Fitting a minibinder to a pyridoxamine 5'-phosphate oxidase

An arginine lies on a strand of this pyridoxamine 5'-phosphate oxidase from Actinomycetota, offering both a charged tip and a long stem for other side chains to lean on. Our 64-residue minibinder lays two helices across the surrounding sheet. Every structure and outcome here is computed, with a prediction standing in for an experiment.

The target: MEIDEARMEVLSEQECLKLLGSVAVGRVVYTVRALPAVQPVNFVVDSGGVVFRTGEGTKFALAVRGAIVAFEADEFDLENRTGWDVTVTGHAREIHDPQEVARLRRVLRPWAPGVKEHFIRIAPEIVTGRRLVRPAVEAPAEER

The starting binder: DLEEFLRELRELIRKADRLARRELAEHAGEGGEEEKEERRRSVYSILSFVIMKYIAFFLFYINN

Computed backbone of the complex, before any changes:
């Protein structure tokens, strides 16, 4: 039987935010009439929070403004069976400062087509993350 | 590590409780009773998801 020394590490907030900066797509978990919904978004980490874009007046845009939402991103290596996931939970609020919007427009470019002129930041009020790690080389476990 | 897990779980629950109480207090004077109840349900739906996800990952690993 193979020796499995996989370990789950609990990540600090700082580690979580750094990992989020390494991927471009995550998922916003929100509610519509108290029922769960999930929307994939392009995002960036900015000022410690998660920023994504929405269109004008969409169901998603209306549901998240001023609401508590969760955001999740992950990355897994299927060959090595390692990876991480991070969840950021907090208020989703629109960014109105024209200087911030102009800057964020340059760095956050949505993959999907459509006009997405509203910038939403999720405040990092609760940040949790886990990392699955494995040693590159290990001694046989039966010696123990 | 069970001790570390329990410490992190207690911290998560404390943060979730604080966030929920702040949200409900900030909006205590807004909307009618149905709107307040829907807000309460939505907040706890999101927070329950976060907490359950954290617990499920731990239980999965300790069982192999």
């Amino acid at each position: 039987m193979e020796i499995d020394e996989a370990r789950m590490e609990v990540l600090s907030e700082q580690e979580c935010l750094k990992l989020l900066g390494s991927v471009a797509v995550g998922r916003v978990v929100y509610t519509v009439r108290a029922l769960p919904a999930v929307q994939p978004v392009n995002f960036v980490v900015d000022s410690g929070g998660v920023v994504f874009r929405t269109g004008e007046g969409t169901k998603f845009a209306l549901a998240v403004r001023g609401a508590i939402v969760a955001f999740e991103a992950d990355e897994f290596d299927l060959e090595n069976r390692t990876g991480w996931d991070v969840t950021v939970t907090g208020h989703a609020r629109e960014i109105h400062d024209p200087q911030e919007v102009a800057r964020l427009r340059r760095v956050l470019r949505p993959w999907a087509p459509g006009v997405k002129e509203h910038f939403i930041r999720i405040a990092p009020e609760i940040v949790t993350g886990r990392r699955l790690v494995r040693p590159a080389v290990e001694a046989p476990a039966e010696e123990r | 590590d069970l001790e570390e897990f329990l410490r992190e779980l207690r911290e998560l629950i404390r943060k979730a409780d604080r966030l929920a109480r702040r949200e409900l207090a900030e909006h205590a004077g807004e909307g009618g009773e149905e709107e307040k109840e829907e807000r309460r349900r939505s907040v706890y739906s999101i927070l329950s998801f976060v907490i359950m996800k954290y617990i499920a990952f731990f239980l999965f690993y300790i069982n192999n």

That arginine is the target's Arg130, and the binder's second helix meets it with Tyr54 and Phe57. The first helix lies over target Ile68 and Ile126. Each mutant is built on the current lead, initially this starting binder, and compared with it.

Swapping leucine 19 and glutamate 38 both to arginine gives a mutant predicted to bind worse. In the lead, Leu19 nestles against target Ile68, Glu125 and Ile126, while Glu38 lies beside target Arg33. The mutant has no reliable pose, but charge in a greasy patch and one arginine facing another are both plausible liabilities.

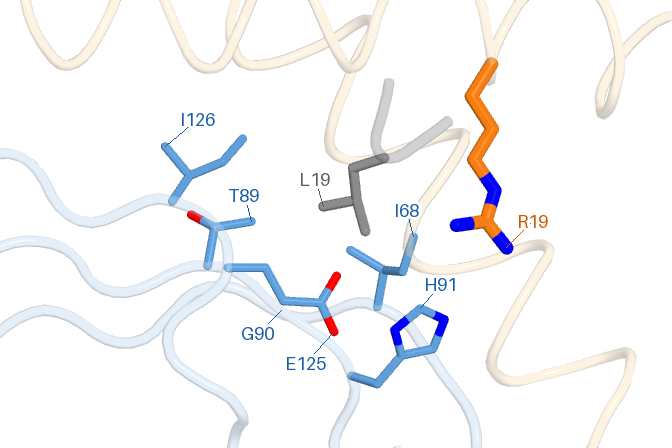
Leucine 19 to arginine, overlaid on the earlier pose near target Ile68 and Ile126, with the old side chain gray, the new one orange and target residues blue. Dashes in these pictures mark polar contacts in a single prediction; the text counts only contacts that most of the models share.

Phenylalanine 57 to serine, in the second helix, makes no real difference in silico. The ring rested against target Arg130, and serine's contacts are uncertain because the mutant cannot be placed confidently. The ring may be contributing little.

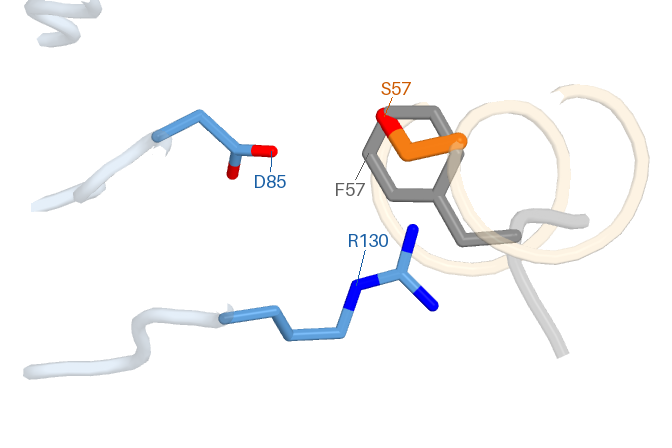
Phenylalanine 57 to serine, beside target Asp85 and Arg130.

Phenylalanine 57 to glutamine also performs about the same. The amide trades the Arg130 contact for a hydrogen bond to target Asp85, apparently an even exchange.

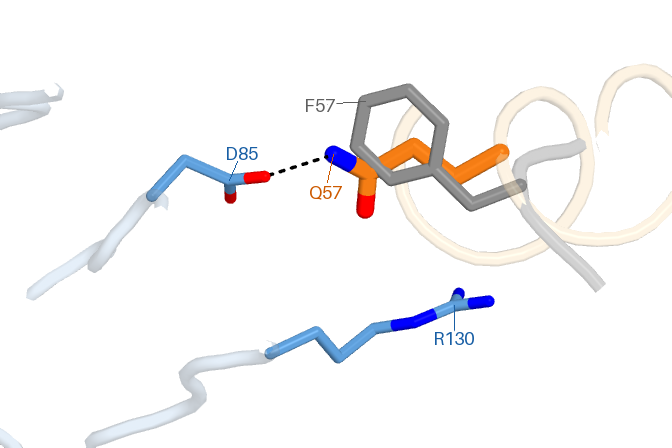
Glutamine replacing phenylalanine 57, with target Asp85 and Arg130.

Glutamate 38 to valine with valine 50 to isoleucine leaves predicted binding level. Val38 still meets target Arg33, and the longer Ile50 reaches beyond target Thr89 to Ile126. Elsewhere, binder Ser42 gains a hydrogen bond and Glu26 loses its salt bridge to target Arg93. The starting binder remains the lead.

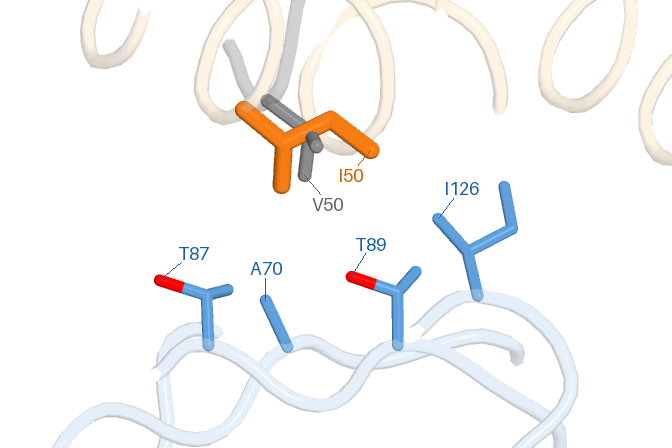
Valine 50 to isoleucine, near target Thr89 and Ile126.

Phenylalanine 57 to methionine with phenylalanine 58 to tyrosine is predicted to bind far better. Flexible Met57 settles against target Asp85 instead of Arg130, and Tyr58 reaches target Met8, where the old ring had no lasting contact. Binder Lys53 and Tyr54 also pick up target Glu72 and Thr128, suggesting that this stretch of helix seats more snugly. Both swaps enter the current lead and share the credit.

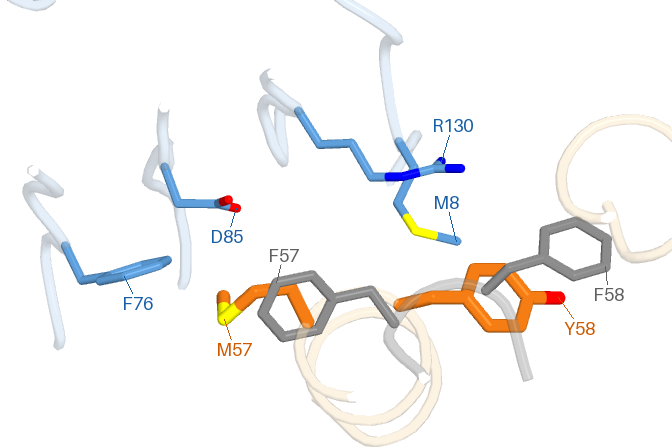
Methionine 57 and tyrosine 58 replacing phenylalanines, near target Met8, Asp85 and Arg130.

A mutant combining glutamate 38 to threonine, valine 43 to tryptophan and valine 50 to histidine underperforms by a wide margin. Glu38 only grazed the target, but the valines sat against target Ile68 and Thr89. Bulky rings may crowd those spots, though without a dependable pose that is a guess.

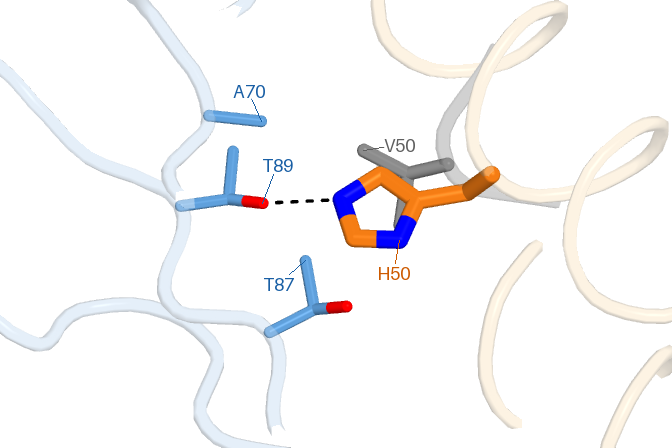
Valine 50 to histidine, by target Ala70, Thr87 and Thr89.

With leucine 12 to serine and lysine 15 to alanine, predicted binding is much worse. Leu12 brushed target Ile126 and Thr128, and Lys15 lay against Ile126. No trustworthy pose emerges; shortening both probably uncovers that isoleucine and may loosen the binder's own core.

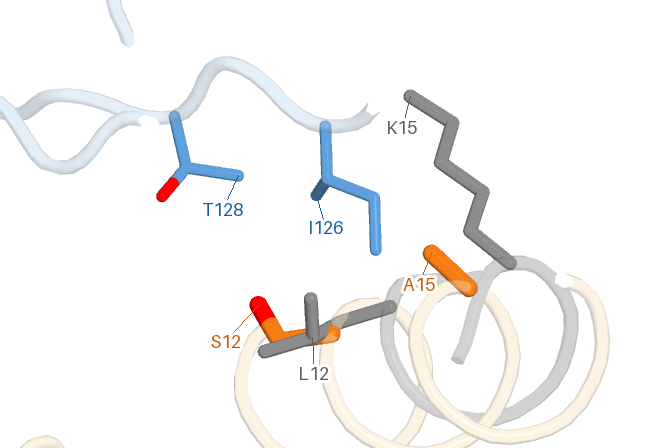
Leucine 12 to serine and lysine 15 to alanine, near target Ile126 and Thr128.

Lysine 53 to arginine plus tyrosine 58 to phenylalanine underperforms in silico. Arg53 keeps lysine's links to target Asp85 and Thr87 and adds a salt bridge to Glu72, while Phe58 still touches target Met8. These contacts do not explain the loss.

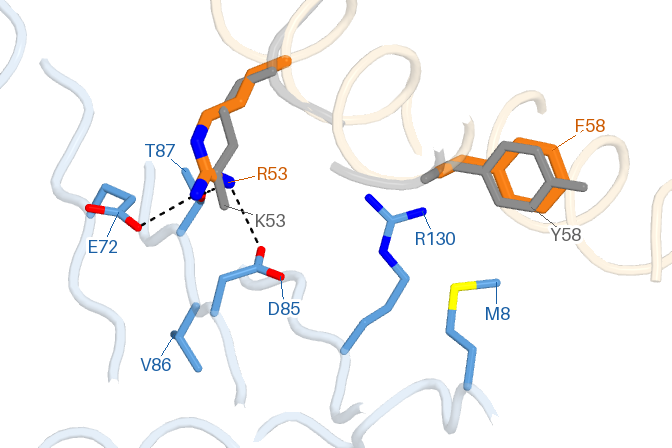
Lysine 53 to arginine and tyrosine 58 to phenylalanine, with target Met8, Glu72, Asp85 and Thr87.

Valine 50 to asparagine with tyrosine 61 to phenylalanine is predicted to bind far worse. In the lead, Tyr61 sits among target Met8, Phe76 and Leu132 and hydrogen bonds to Asp85 and the Arg130 backbone. Phenylalanine lacks its hydroxyl, and asparagine puts a polar group against target Thr89. Either could matter, and the mutant's pose is unresolved.

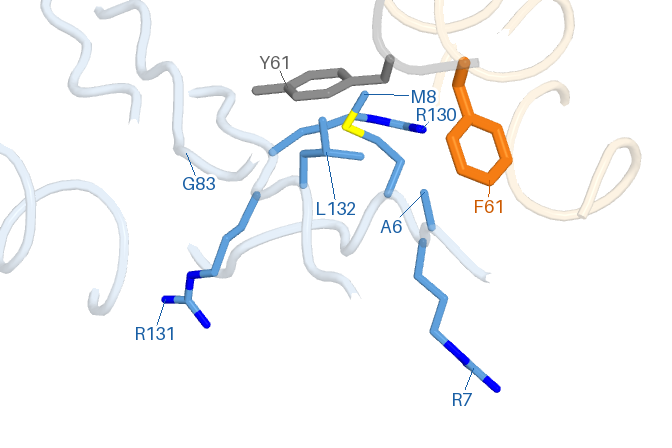
Tyrosine 61 to phenylalanine, among target Met8, Arg130 and Leu132.

Leucine 12 to isoleucine with tyrosine 58 to phenylalanine also underperforms badly, with no convincing pose. The old contacts, a light one with target Ile126 and Thr128 and another with Met8, hardly explain this. Isoleucine's branching may suit the helix less well, or the hydroxyl at 58, now missing from two weaker mutants, may matter.

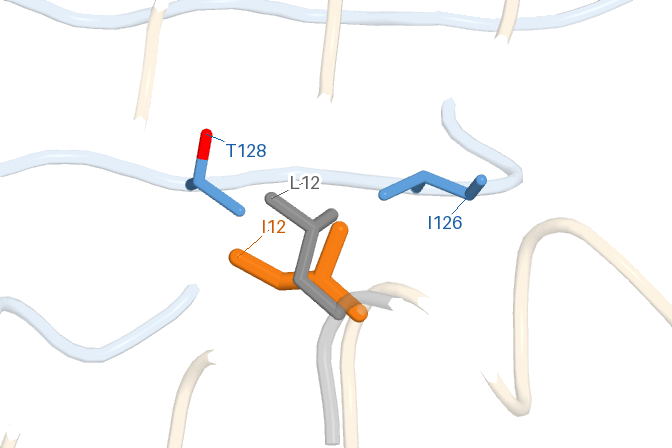
Leucine 12 to isoleucine, next to target Ile126 and Thr128.

Glutamate 23 to tyrosine outperforms the current lead in silico. The glutamate touched target Ile68 and hydrogen bonded to His91; the ring spreads over Ala67, Ile68 and His91, while binder Glu26 takes up a bond to that histidine. A broad aromatic face seems to suit this partly nonpolar patch, and the swap is kept.

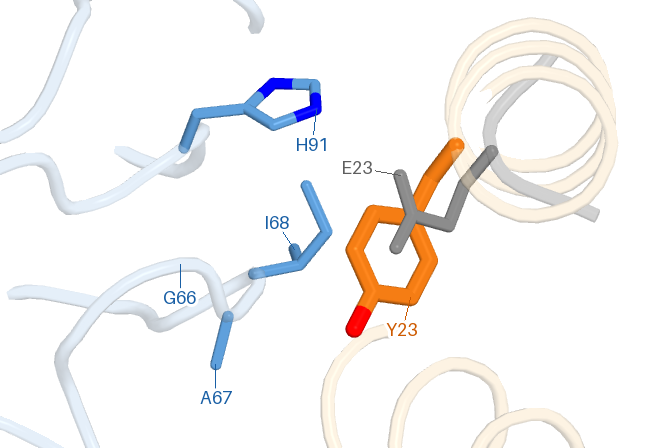
Glutamate 23 to tyrosine, over target Ala67, Ile68 and His91.

Phenylalanine 5 to histidine, glutamate 8 to asparagine and isoleucine 46 to leucine are together predicted to bind better. His5 hydrogen bonds to target Arg130, which phenylalanine only skimmed, while Asn8 gives up a salt bridge to it. Leu46 stays in the patch around target Val29 and Val69, exchanging Thr31 for Ala70. Binder Tyr54 also gains a backbone hydrogen bond with Arg130. All three swaps carry forward, their separate effects unknown.

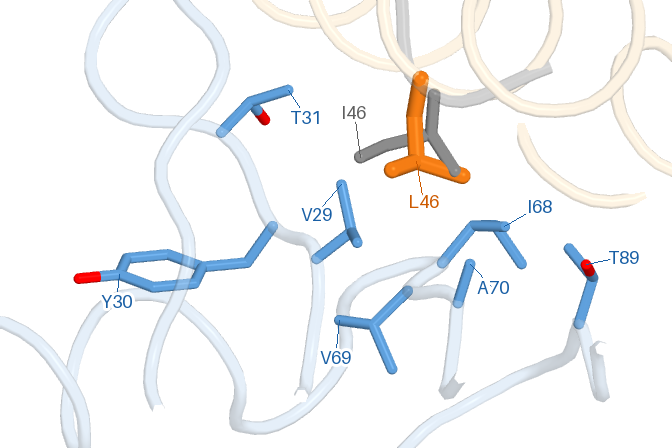
Isoleucine 46 to leucine, amid target Val29, Thr31, Val69 and Ala70.

Arginine 21 to glutamate with isoleucine 62 to lysine changes little in silico, so the lead stands. Position 21 stays clear of the target and Lys62 merely comes within reach of target Met8, which fits both being peripheral.

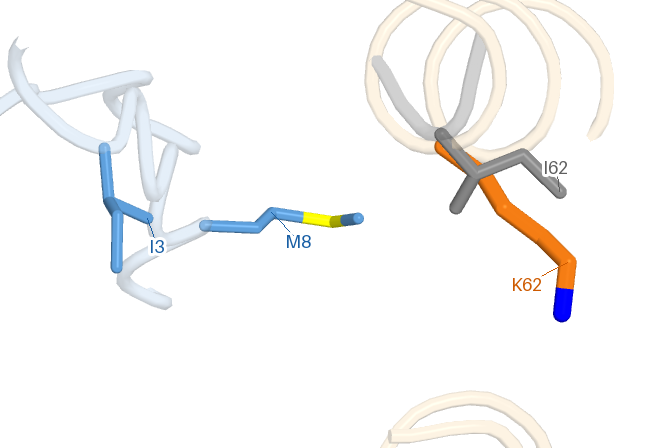
Isoleucine 62 to lysine, with target Ile3 and Met8.

Methionine 57 to leucine with tyrosine 61 to glutamate is predicted to bind much worse. Leu57 makes only glancing contact with target Asp85 and Arg130. Glu61 forms a salt bridge to Arg130 but abandons Phe76, Leu132 and the tyrosine's hydrogen bonds. A charge pair seems poor compensation for a well-fitted ring.

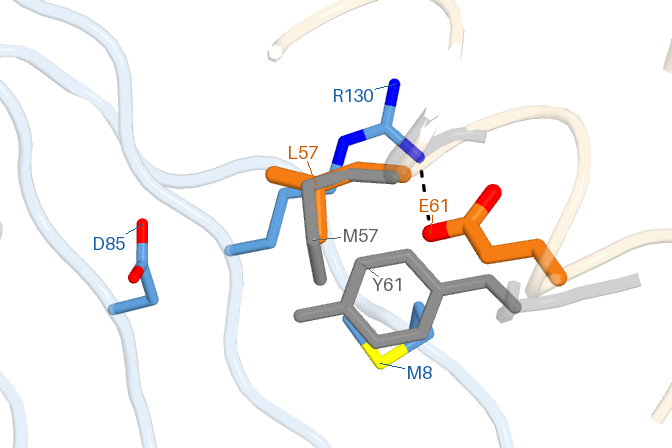
Tyrosine 61 to glutamate and methionine 57 to leucine near target Met8, Asp85 and Arg130, with the old binder overlaid on the new pose.

Histidine 5 and methionine 57, both back to phenylalanine, underperform heavily. Position 5 loses its hydrogen bond to target Arg130, and Phe57 leaves Asp85 for Met8, Phe76 and Arg130. Binder Phe60 and Tyr61 both lose touch with Phe76, so the returning ring may be displacing its neighbours.

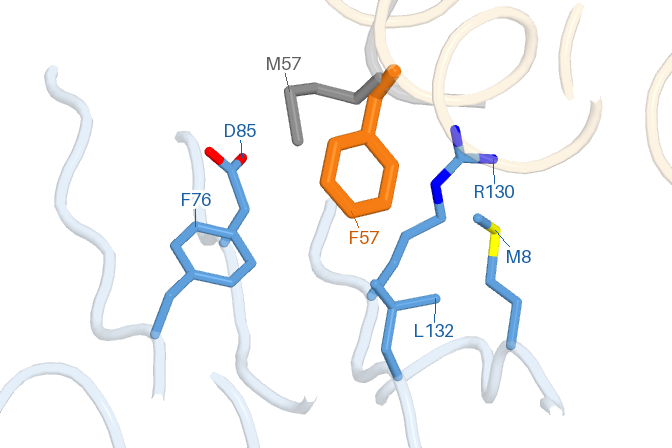
Methionine 57 to phenylalanine, among target Met8, Phe76, Asp85 and Arg130.

Arginine 22 to isoleucine with asparagine 64 to tyrosine is predicted to bind better. Ile22 forfeits a salt bridge to target Glu125. At the binder's tail, Asn64 had a backbone hydrogen bond to target Arg134, whereas Tyr64 tucks against Phe76, Arg81, Thr82 and Leu132 and hydrogen bonds to Asp77 and Arg81. That new footing is the likelier source of the gain, though the swaps are only tested together. Both join the lead.

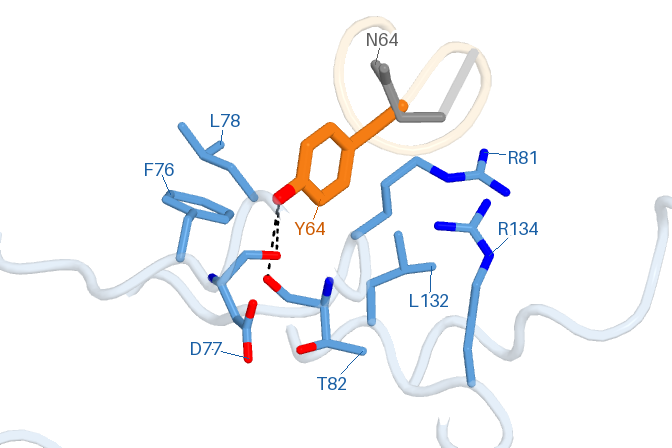
Asparagine 64 to tyrosine, near target Phe76, Asp77, Arg81, Thr82 and Leu132.

Leucine 12 to phenylalanine with leucine 19 to tyrosine underperforms in silico. Phe12 presses more firmly on target Ile126 and Thr128, and Tyr19 keeps leucine's partners while hydrogen bonding to target His91 and Glu125. However, binder Glu26 loses its links to His91 and Arg93, so the larger rings may be nudging the first helix out of place.

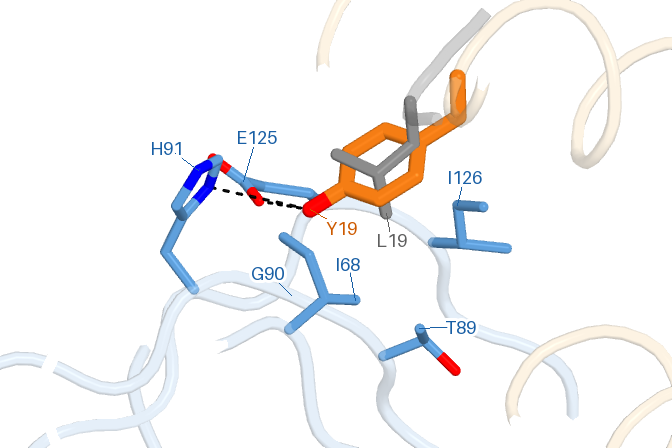
Leucine 19 to tyrosine, beside target Ile68, His91, Glu125 and Ile126.

The best design overall is therefore the lead that gained Ile22 and Tyr64, which also carries His5, Asn8, Tyr23, Leu46, Met57 and Tyr58. It is predicted to bind far better than the start, with a confidently modelled interface.

The final binder: DLEEHLRNLRELIRKADRLARIYLAEHAGEGGEEEKEERRRSVYSLLSFVIMKYIAMYLFYINY

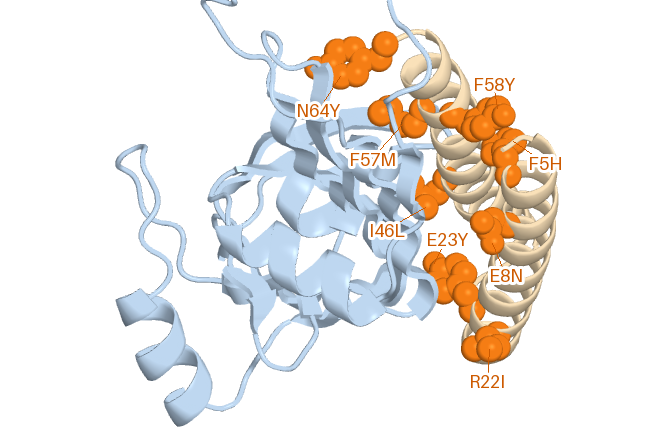
The final complex, with the target pale blue, the binder pale orange and side chains that differ from the start as orange spheres.

For this target, the predictions favor tyrosines at binder positions 54, 58, 61 and 64, covering the surface around target Met8, Phe76, Arg130 and Leu132 with rings that can also hydrogen bond. Nearby, they favor flexible Met57 and positive Lys53 by target Asp85, and His5 by Arg130. Across the sheet, they favor aliphatic side chains at 19, 43 and 46, with Tyr23 over target Ile68 and Glu26 facing His91 and Arg93.

Most swaps came in groups, so the cautions are tentative. The predictions weigh against charge or bulk at 19, large or polar residues at 43 and 50, altering Leu12, shortening Lys15, and removing the hydroxyls at 58 and 61. They also give little reason to trade a close fit for an extra salt bridge.